Q: How does an antibody grip a surface that mixes lysines and acidic side chains with small nonpolar patches and exposed backbone? That is the problem posed by this Bet v I/Major latex protein domain-containing protein from Dothideomycetes.

The target: MPFPVLFAIDGSHRHEIMLVESTDSLKALNAKISSLAADSPNCQEFMSKYKKKGGAQHITEMKVRWSTAGREAKTWPATTTVTQDNLEAVLKMVEISGIGRDVLEVKLEAGEEEGKE

The starting antibody Fv: VH: EVQLVESGGGLVQPGGSLRLSCAASGFSFRSYDMNWVRQAPGKGLEWVGEISYKANDYTTHYAESVKGRFTISRDDSKNSLYLQMNSLKTEDTAVYYCARIMGGYSRRVRRPLKTSPWGQGTTVTVSS VL: DIVMTQTPLSLSVTPGQPASISCKSSQSLWFSNGKYLLNWVLQKPGQSPQRLIYELSSRASGVPDRFSGSGSGTDFTLKISRVEAEDVGVYYCMQDLDRTTFGQGTKLEIK

A model of the two together, with the target as the first chain:
Amino acid sequence: MPFPVLFAIDGSHRHEIMLVESTDSLKALNAKISSLAADSPNCQEFMSKYKKKGGAQHITEMKVRWSTAGREAKTWPATTTVTQDNLEAVLKMVEISGIGRDVLEVKLEAGEEEGKE
Amino acid sequence: EVQLVESGGGLVQPGGSLRLSCAASGFSFRSYDMNWVRQAPGKGLEWVGEISYKANDYTTHYAESVKGRFTISRDDSKNSLYLQMNSLKTEDTAVYYCARIMGGYSRRVRRPLKTSPWGQGTTVTVSS
Amino acid sequence: DIVMTQTPLSLSVTPGQPASISCKSSQSLWFSNGKYLLNWVLQKPGQSPQRLIYELSSRASGVPDRFSGSGSGTDFTLKISRVEAEDVGVYYCMQDLDRTTFGQGTKLEIK
Repeated sequence: MPFPVLFAIDGSHRHEIMLVESTDSLKALNAKISSLAADSPNCQEFMSKYKKKGGAQHITEMKVRWSTAGREAKTWPATTTVTQDNLEAVLKMVEISGIGRDVLEVKLEAGEEEGKE
Repeated sequence: EVQLVESGGGLVQPGGSLRLSCAASGFSFRSYDMNWVRQAPGKGLEWVGEISYKANDYTTHYAESVKGRFTISRDDSKNSLYLQMNSLKTEDTAVYYCARIMGGYSRRVRRPLKTSPWGQGTTVTVSS
Repeated sequence: DIVMTQTPLSLSVTPGQPASISCKSSQSLWFSNGKYLLNWVLQKPGQSPQRLIYELSSRASGVPDRFSGSGSGTDFTLKISRVEAEDVGVYYCMQDLDRTTFGQGTKLEIK
């Protein structure tokens, strides 16, 4: 069953809610976030900084920031880098925690302008 | 300019091995998924497989017809894509293209490309 | 794998007349971001394939507006409003929702 997940763009107060399935591949999740970051009005401020003629935006890093509420700091990391191997477990933990508590953080970088050479 | 140049094709016997290379330039190679596509003589295009970029953990996927025999790898420091082909069959005879196919997992900015994101191809002939 | 089926496989058109190519997928190409991940690729004689249409209906850079893509669910269409001599070649539909697959191709010729 799909469930809501909050993601935030690193270095920004902008964030967006999306539906995911715990079995989504890393590539599928990347594509969802990339599309929303580009098109959502909730992400426009960040996208305005990166909106260059011919430039593409690419996710360079995904991690989850774990809420500290109800969790011991010495056994629970502040963040976990998302990998293909841990993605399903990460998404299931985010689902159990509830929306808005554990947040996906993504780092975006502008790509090179295509066709410029 | 954006360029993809395949190399390493040649004549090989069934059961043999061959390694193809693709040199990329003119774009941020490390930021894109990369693909191999082949075209048998007189036939249509057939996707061979893909390798994702670092943010997608370099995951690979293969067409069923090549799974277990072909391996895709990349070296971002050399802007290079590779296809290792083992246990070759006569059915693998084709022109092999490397391609930057902008799949549904990456947003593509709608800017003109001056060159095709597909290479010119390298020919593999598997014949006894 | 998502199977892509094109019809017709060959098409002969008088210059200036419209052409239409159909593509059917074995499952919906709807992606959760609100877009269909259906593409059209042209391979002109003696050339490498080139992208025409991405995300159902978006024209790639440099593609004339006489080319248009449409569809929904599993049924997709490429239309050429007025065929020109330079349009000859083989047209492929291609999905990139899951493990890229191509249709069989449609060879467009001029009568």

A: Every outcome and structure here reflects a model's prediction of the interface, not a laboratory measurement. Numbering runs sequentially along each chain, without an antibody scheme. Antibody residues are labelled VH or VL; all others are the target's.

Q: VH Lys114, in CDR-H3, only grazes target Glu117. In which direction does VH Lys114 to Pro push predicted binding?

A: Upward, making this mutant the running best. The pose shifts, the proline replaces VH Leu113 against target Glu114, and VH Tyr32 gains a hydrogen bond to His58. Proline may help by restricting the loop's shape.

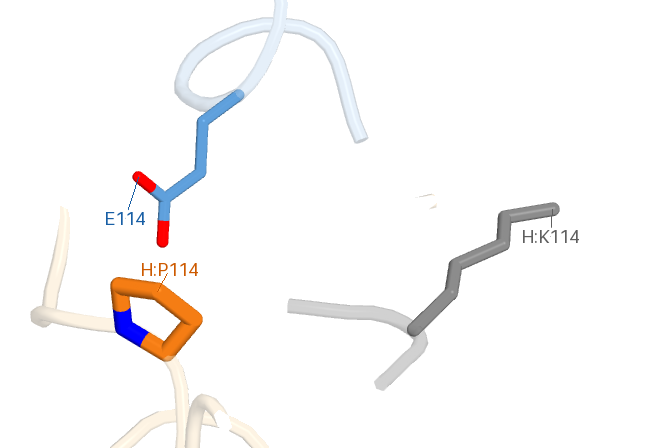
VH Lys114 to Pro by target Glu114, with the old binder laid onto the new pose: old side chain gray, new orange, target blue. Throughout, dashed lines are the polar contacts of just the one model drawn; the text goes by what most predictions agree on, which may be fewer bonds.

Q: VH Tyr105, in CDR-H3, has no consistent contact in this pose. Does VH Tyr105 to Ala lose or gain predicted affinity?

A: It loses a great deal, and no reliable pose emerges. Direct contacts don't explain the loss.

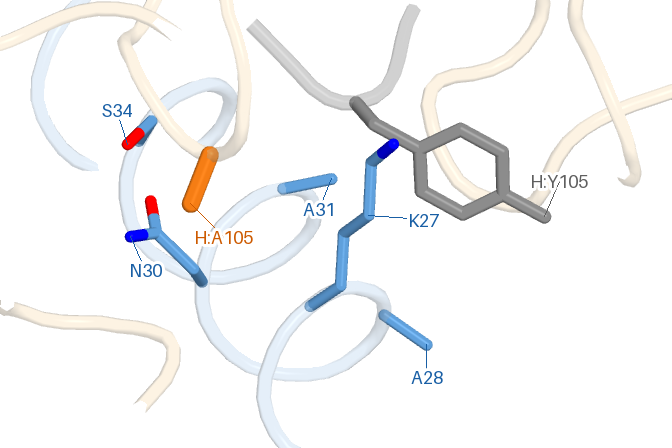
VH Tyr105 to Ala, laid onto the earlier pose near Lys27, Asn30 and Ala31.

Q: In CDR-H1, VH Ser28 hydrogen-bonds through its backbone to Glu112, and VH Ser31 rests on His58. With VH Ser28 to Thr and VH Ser31 to Gly, is modelled binding stronger or weaker?

A: Stronger, and both are carried forward. The threonine only brushes Glu109, Gly111 and Glu112, the glycine scarcely reaches His58, and VH Tyr32 loses its His58 bond. These contacts don't account for the gain, and neither mutation can take sole credit.

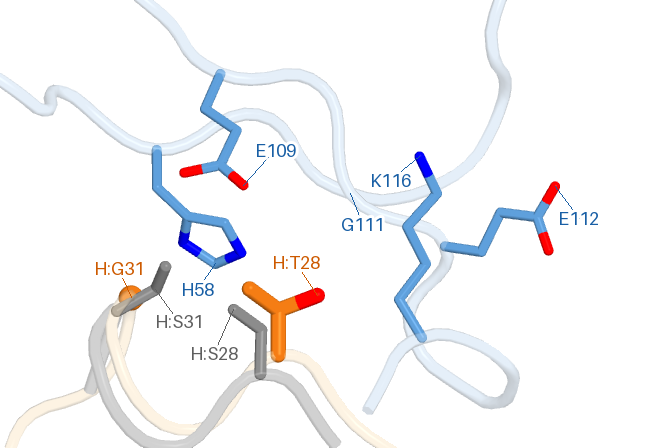
VH Ser28 to Thr and VH Ser31 to Gly, with His58, Glu109, Gly111 and Glu112.

Q: VH Gly26 in CDR-H1 skims Glu113, Glu114 and Gly115. VH Asn56 in CDR-H2 lies against Lys27 and hydrogen-bonds to Asn30. What is the predicted consequence of VH Gly26 to Glu with VH Asn56 to Tyr?

A: Greatly reduced binding, with no dependable pose. Tyrosine may crowd the asparagine's site, or the acidic stretch may repel glutamate.

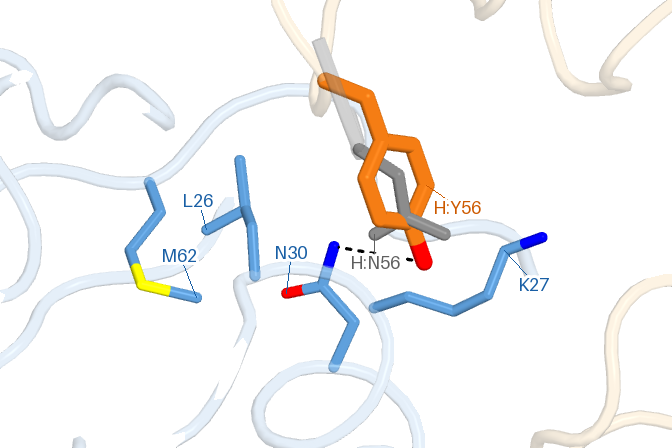
VH Asn56 to Tyr near Leu26, Lys27 and Asn30.

Q: In CDR-H2, VH Tyr53 hydrogen-bonds to Asn30 and the Ile59 backbone, while VH Ala55 sits against Ile59 and Thr60. Does VH Tyr53 to Trp with VH Ala55 to Phe compromise predicted recognition?

A: Yes, severely; the antibody cannot be placed with confidence. The lost hydroxyl or the added bulk could be responsible.

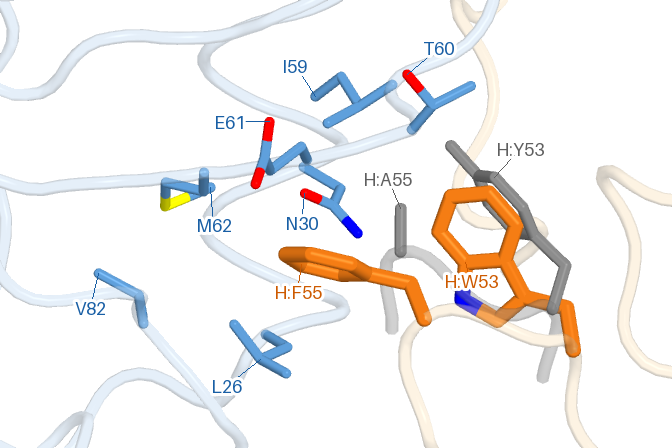
VH Tyr53 to Trp and VH Ala55 to Phe near Asn30, Ile59 and Thr60.

Q: In the running best, VH Tyr105 now lies along Lys27, Asn30 and Ala31, hydrogen-bonding to the Lys27 backbone. Which way does VH Tyr105 to Ala push computed binding here?

A: Downward. Alanine just grazes Asn30, Ala31 and Ser34, and a new bond from VH Tyr32 to Glu113 apparently fails to compensate.

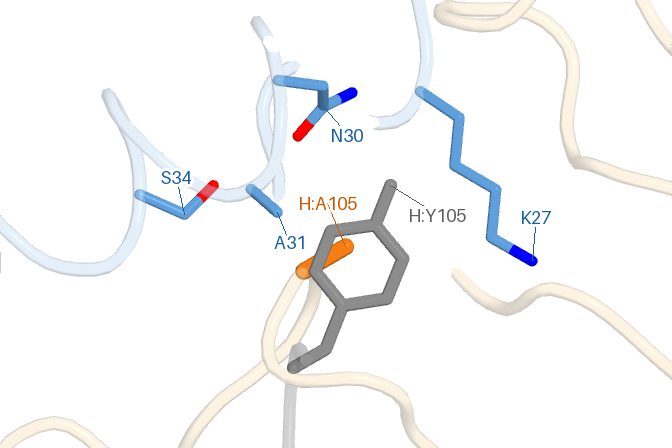
VH Tyr105 to Ala beside Lys27, Asn30, Ala31 and Ser34.

Q: VH Asp57, in CDR-H2, touches Gln84 and hydrogen-bonds to its backbone. Is VH Asp57 to Lys expected to lose or gain affinity?

A: To lose heavily, leaving no trustworthy pose. Aspartate probably accepts that backbone bond, which lysine's side chain cannot do.

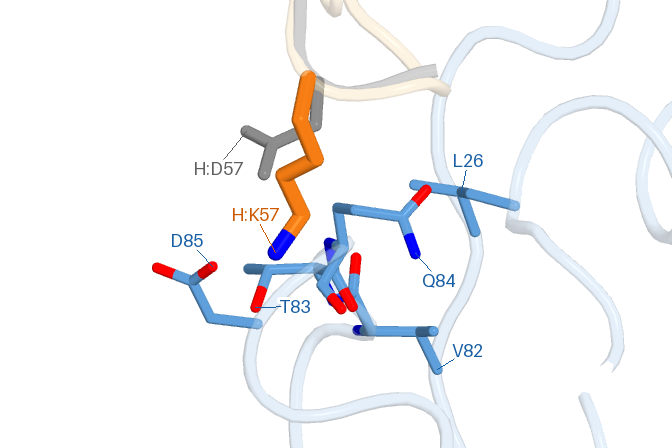
VH Asp57 to Lys, laid onto the earlier pose near Thr83, Gln84 and Asp85.

Q: VL Phe31, in CDR-L1, leans on target Ala31. Is predicted binding stronger or weaker with VL Phe31 to Ile?

A: Weaker. Isoleucine still meets Ala31, but VH Asp33 loses its salt bridge to Lys27, VH Tyr53 loses its Asn30 bond, and VH Asn56 trades Lys27 for Leu26. VH Arg111 also nears the like-charged Lys116. The flat ring may help seat the whole Fv.

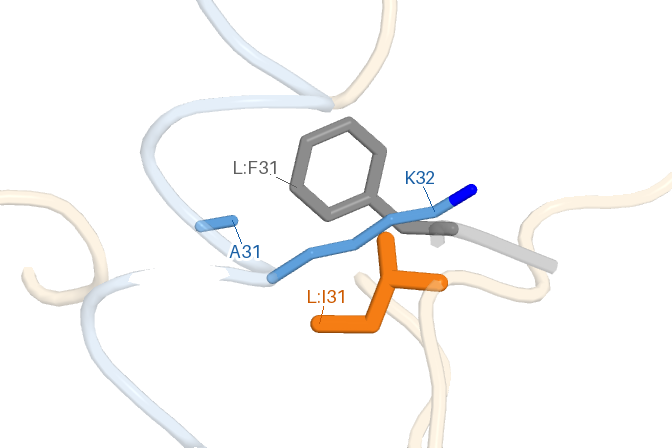
VL Phe31 to Ile by target Ala31 and Lys32, with the old binder laid onto the new pose.

Q: VH Thr28 lightly touches Glu109, Gly111 and Glu112, and VH Ala55 abuts Ile59 and Thr60. What do VH Thr28 to Asn and VH Ala55 to Tyr mean for modelled binding?

A: It is sharply reduced, with no convincing pose. Both mutants with a ring at VH position 55 fare badly, suggesting limited room, though neither isolates that change.

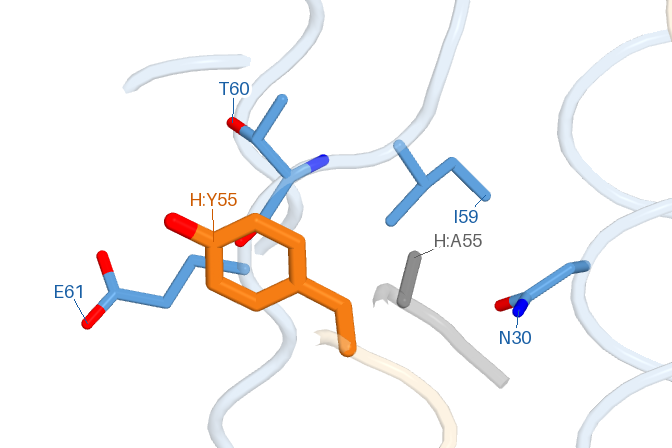
VH Ala55 to Tyr near Ile59, Thr60 and Glu61.

Q: In CDR-H3, VH Gly104 has no persistent contact and VH Arg110 hardly reaches Lys51. Does VH Gly104 to Pro with VH Arg110 to Gly compromise recognition?

A: No, predicted recognition improves, and this becomes the running best. Proline settles on Ala31, while the new glycine has no steady partner. VH Val109 meets Met47, VH Arg107 pairs backbones with Gln57, and VH Arg111 bonds to the Lys53 backbone. Together the mutations may redistribute flexibility so that the loop fits better.

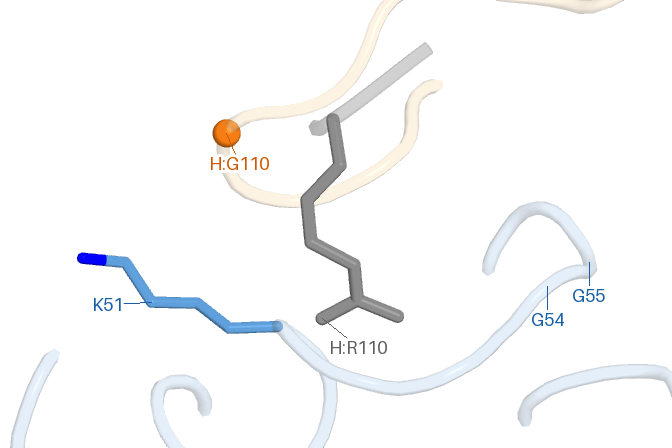
VH Arg110 to Gly near Lys51, Gly54 and Gly55.

Q: VH Gly31 makes only glancing contact with His58. In which direction does VH Gly31 to Thr push predicted binding?

A: Upward, and it joins the running best. The threonine and VH Ser106 each press against His58 and hydrogen-bond to it, and VH Asp57 reaches Thr83. Threonine's hydroxyl and methyl plausibly suit a ring that offers both polar atoms and a flat face.

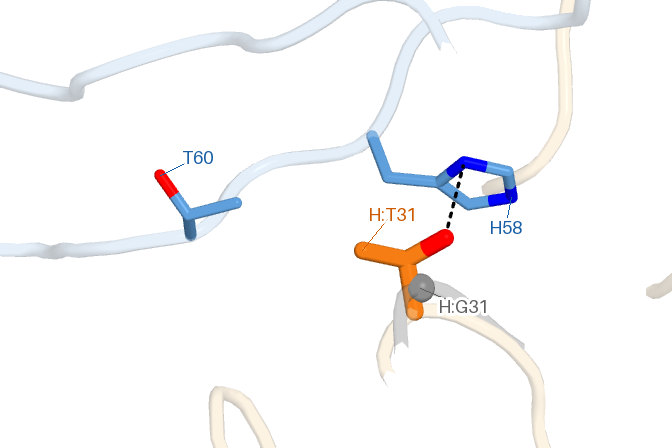
VH Gly31 to Thr with His58 and Thr60.

Q: VH Tyr105 still covers Lys27, Asn30 and Ala31, now without its hydrogen bond. Does VH Tyr105 to Ala lose or gain computed affinity against this running best?

A: Neither; it is about equal, and tyrosine stays. Alanine keeps the Ala31 contact, though VH Arg111 loses its bond to the Gly54 backbone. The loop's added contacts may make the ring less necessary.

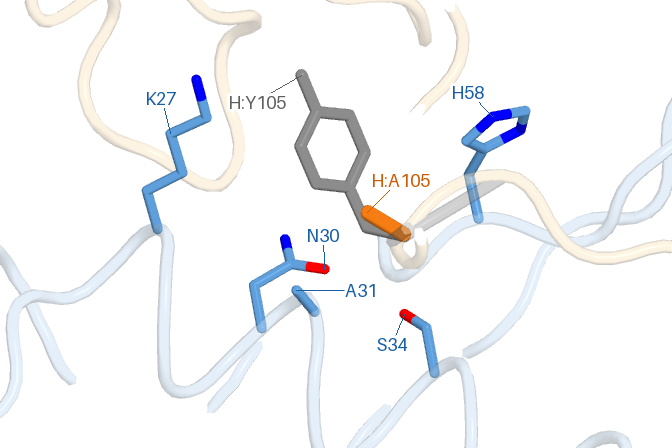
VH Tyr105 to Ala with Lys27, Asn30, Ala31 and His58.

Q: VH Arg100, in CDR-H3, forms a salt bridge with Glu114. How would you summarise the effect of VH Arg100 to Ile?

A: Much reduced binding is predicted. Isoleucine finds no lasting contact, and VH Val2, VH Phe27 and VH Tyr32 all lose Glu114. The positive charge probably holds that glutamate where the others can reach it.

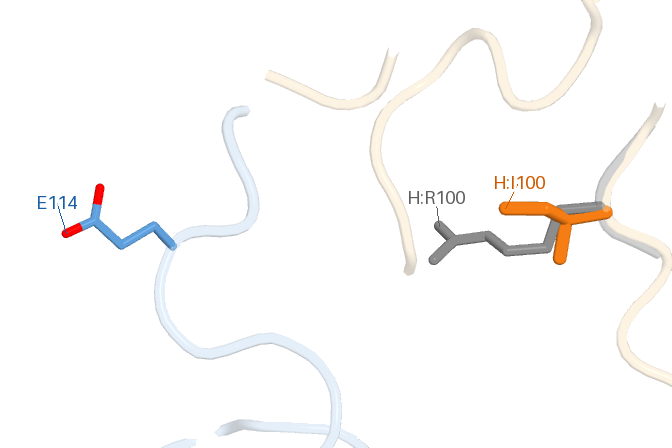
VH Arg100 to Ile with target Glu114.

Q: VH Thr28 now bonds to the Glu112 backbone, while VH Asn56 still touches Lys27 and bonds to Asn30. Does VH Thr28 to Ser with VH Asn56 to Arg compromise modelled recognition?

A: Yes, badly, and no reliable pose remains. Serine is tolerated in earlier designs, so a long cation beside Lys27 is the likelier cause, though it isn't tested alone.

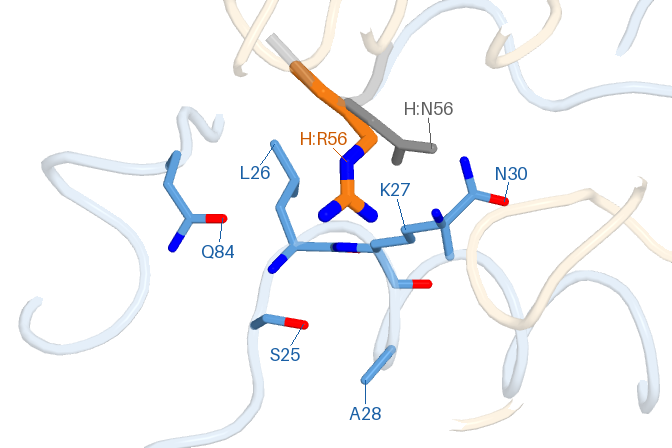
VH Asn56 to Arg, laid onto the earlier pose near Lys27, Asn30 and Gln84.

Q: VH Arg111, in CDR-H3, lies against Lys53 and hydrogen-bonds to the backbones of Tyr50, Lys51 and Gly54. Which way does VH Arg111 to Val move expected binding?

A: Downward. Valine makes no stable contact, presumably because it lacks arginine's reach and hydrogen-bond donors. VH Val2, VH Phe27 and VH Tyr32 also let go of Glu114.

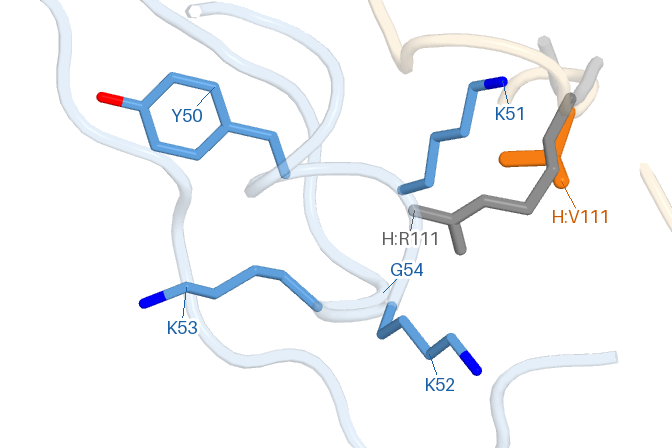
VH Arg111 to Val beside the target stretch from Tyr50 through Gly54.

Q: VH Thr31 bonds to His58, and VH Asn56 to Asn30 beside Lys27. Does VH Thr31 to Glu with VH Asn56 to Asp lose or gain predicted affinity?

A: It loses markedly, and the pose is uncertain. Aspartate keeps asparagine's size but lacks its donor group, and glutamate may fit His58 poorly. Either could explain it.

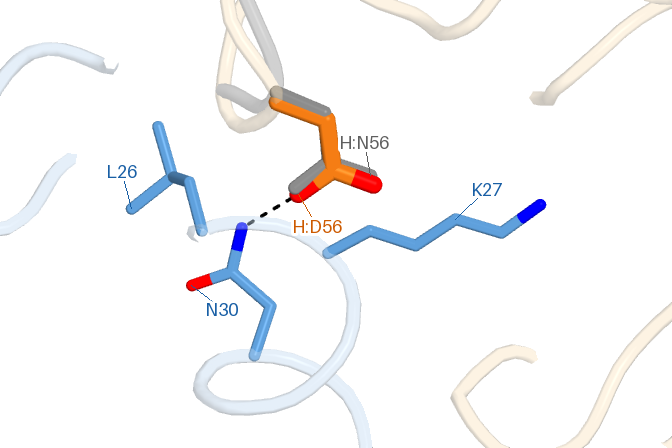
VH Asn56 to Asp near Leu26, Lys27 and Asn30.

Q: VH Arg107 in CDR-H3 touches Ser34 and Ala38, bonds to Ser35, forms a salt bridge with Asp39 and pairs backbones with Gln57. VL Asn33 in CDR-L1 rests on Ser35. With VH Arg107 to Tyr and VL Asn33 to Tyr, is computed binding stronger or weaker?

A: Weaker. VH Tyr107 keeps the backbone pairing and meets Ala38 and Met47, while VL Tyr33 covers Ser35 and Leu36. CDR-H1 gains contact with Gly111 but loses some with Glu112 and Glu114, and VH Arg108 gains a salt bridge to Glu112. The new packing may not repay the lost polar contacts, but the mutations' effects cannot be separated.

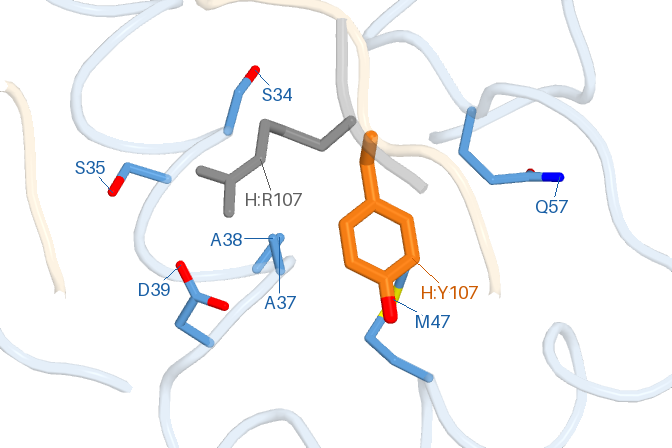
VH Arg107 to Tyr among Ser35, Ala38, Asp39, Met47 and Gln57.

Q: Which design comes out best overall?

A: The one carrying VH Thr28, VH Thr31, VH Pro104, VH Gly110 and VH Pro114. Its predicted binding is far better than the start's, and its interface is modelled with confidence.

Its sequence: VH: EVQLVESGGGLVQPGGSLRLSCAASGFTFRTYDMNWVRQAPGKGLEWVGEISYKANDYTTHYAESVKGRFTISRDDSKNSLYLQMNSLKTEDTAVYYCARIMGPYSRRVGRPLPTSPWGQGTTVTVSS VL: DIVMTQTPLSLSVTPGQPASISCKSSQSLWFSNGKYLLNWVLQKPGQSPQRLIYELSSRASGVPDRFSGSGSGTDFTLKISRVEAEDVGVYYCMQDLDRTTFGQGTKLEIK

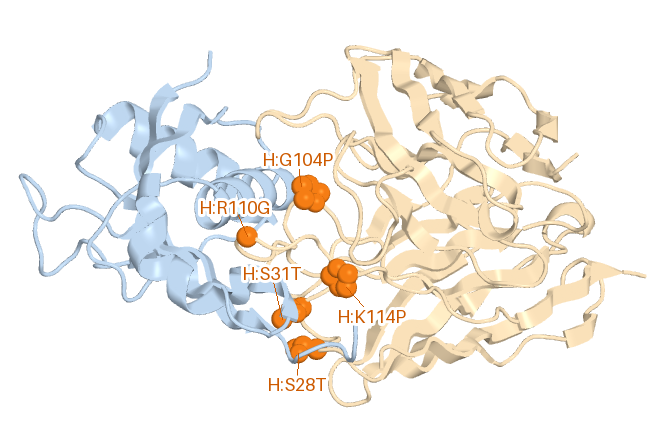
The final complex, target pale blue and antibody pale orange, with side chains that differ from the start as orange spheres.

Q: So what does this target want from a binder?

A: The predictions favor matched polar groups: VH Arg100 at Glu114, VH Asp57 at the Gln84 backbone, and VH Arg111 along the backbone around Lys51. The best model also pairs VH Arg107 with Asp39, and VH Asp33 and VH Glu50 with Lys27, though those acids are never varied.

For shape, they favor threonine at VH 31 against His58, an aromatic ring at VL 31, and a CDR-H3 with VH Pro114 plus the VH Pro104 and VH Gly110 pair. VH Tyr105 matters in the earlier designs but little in the best one.

They disfavor reversing the charge at VH 57 or trading the anchoring arginines for nonpolar residues. On the evidence of paired mutations only, they also favor leaving VH Tyr53, the small VH Ala55 and the neutral VH Asn56 in place, without added bulk or charge.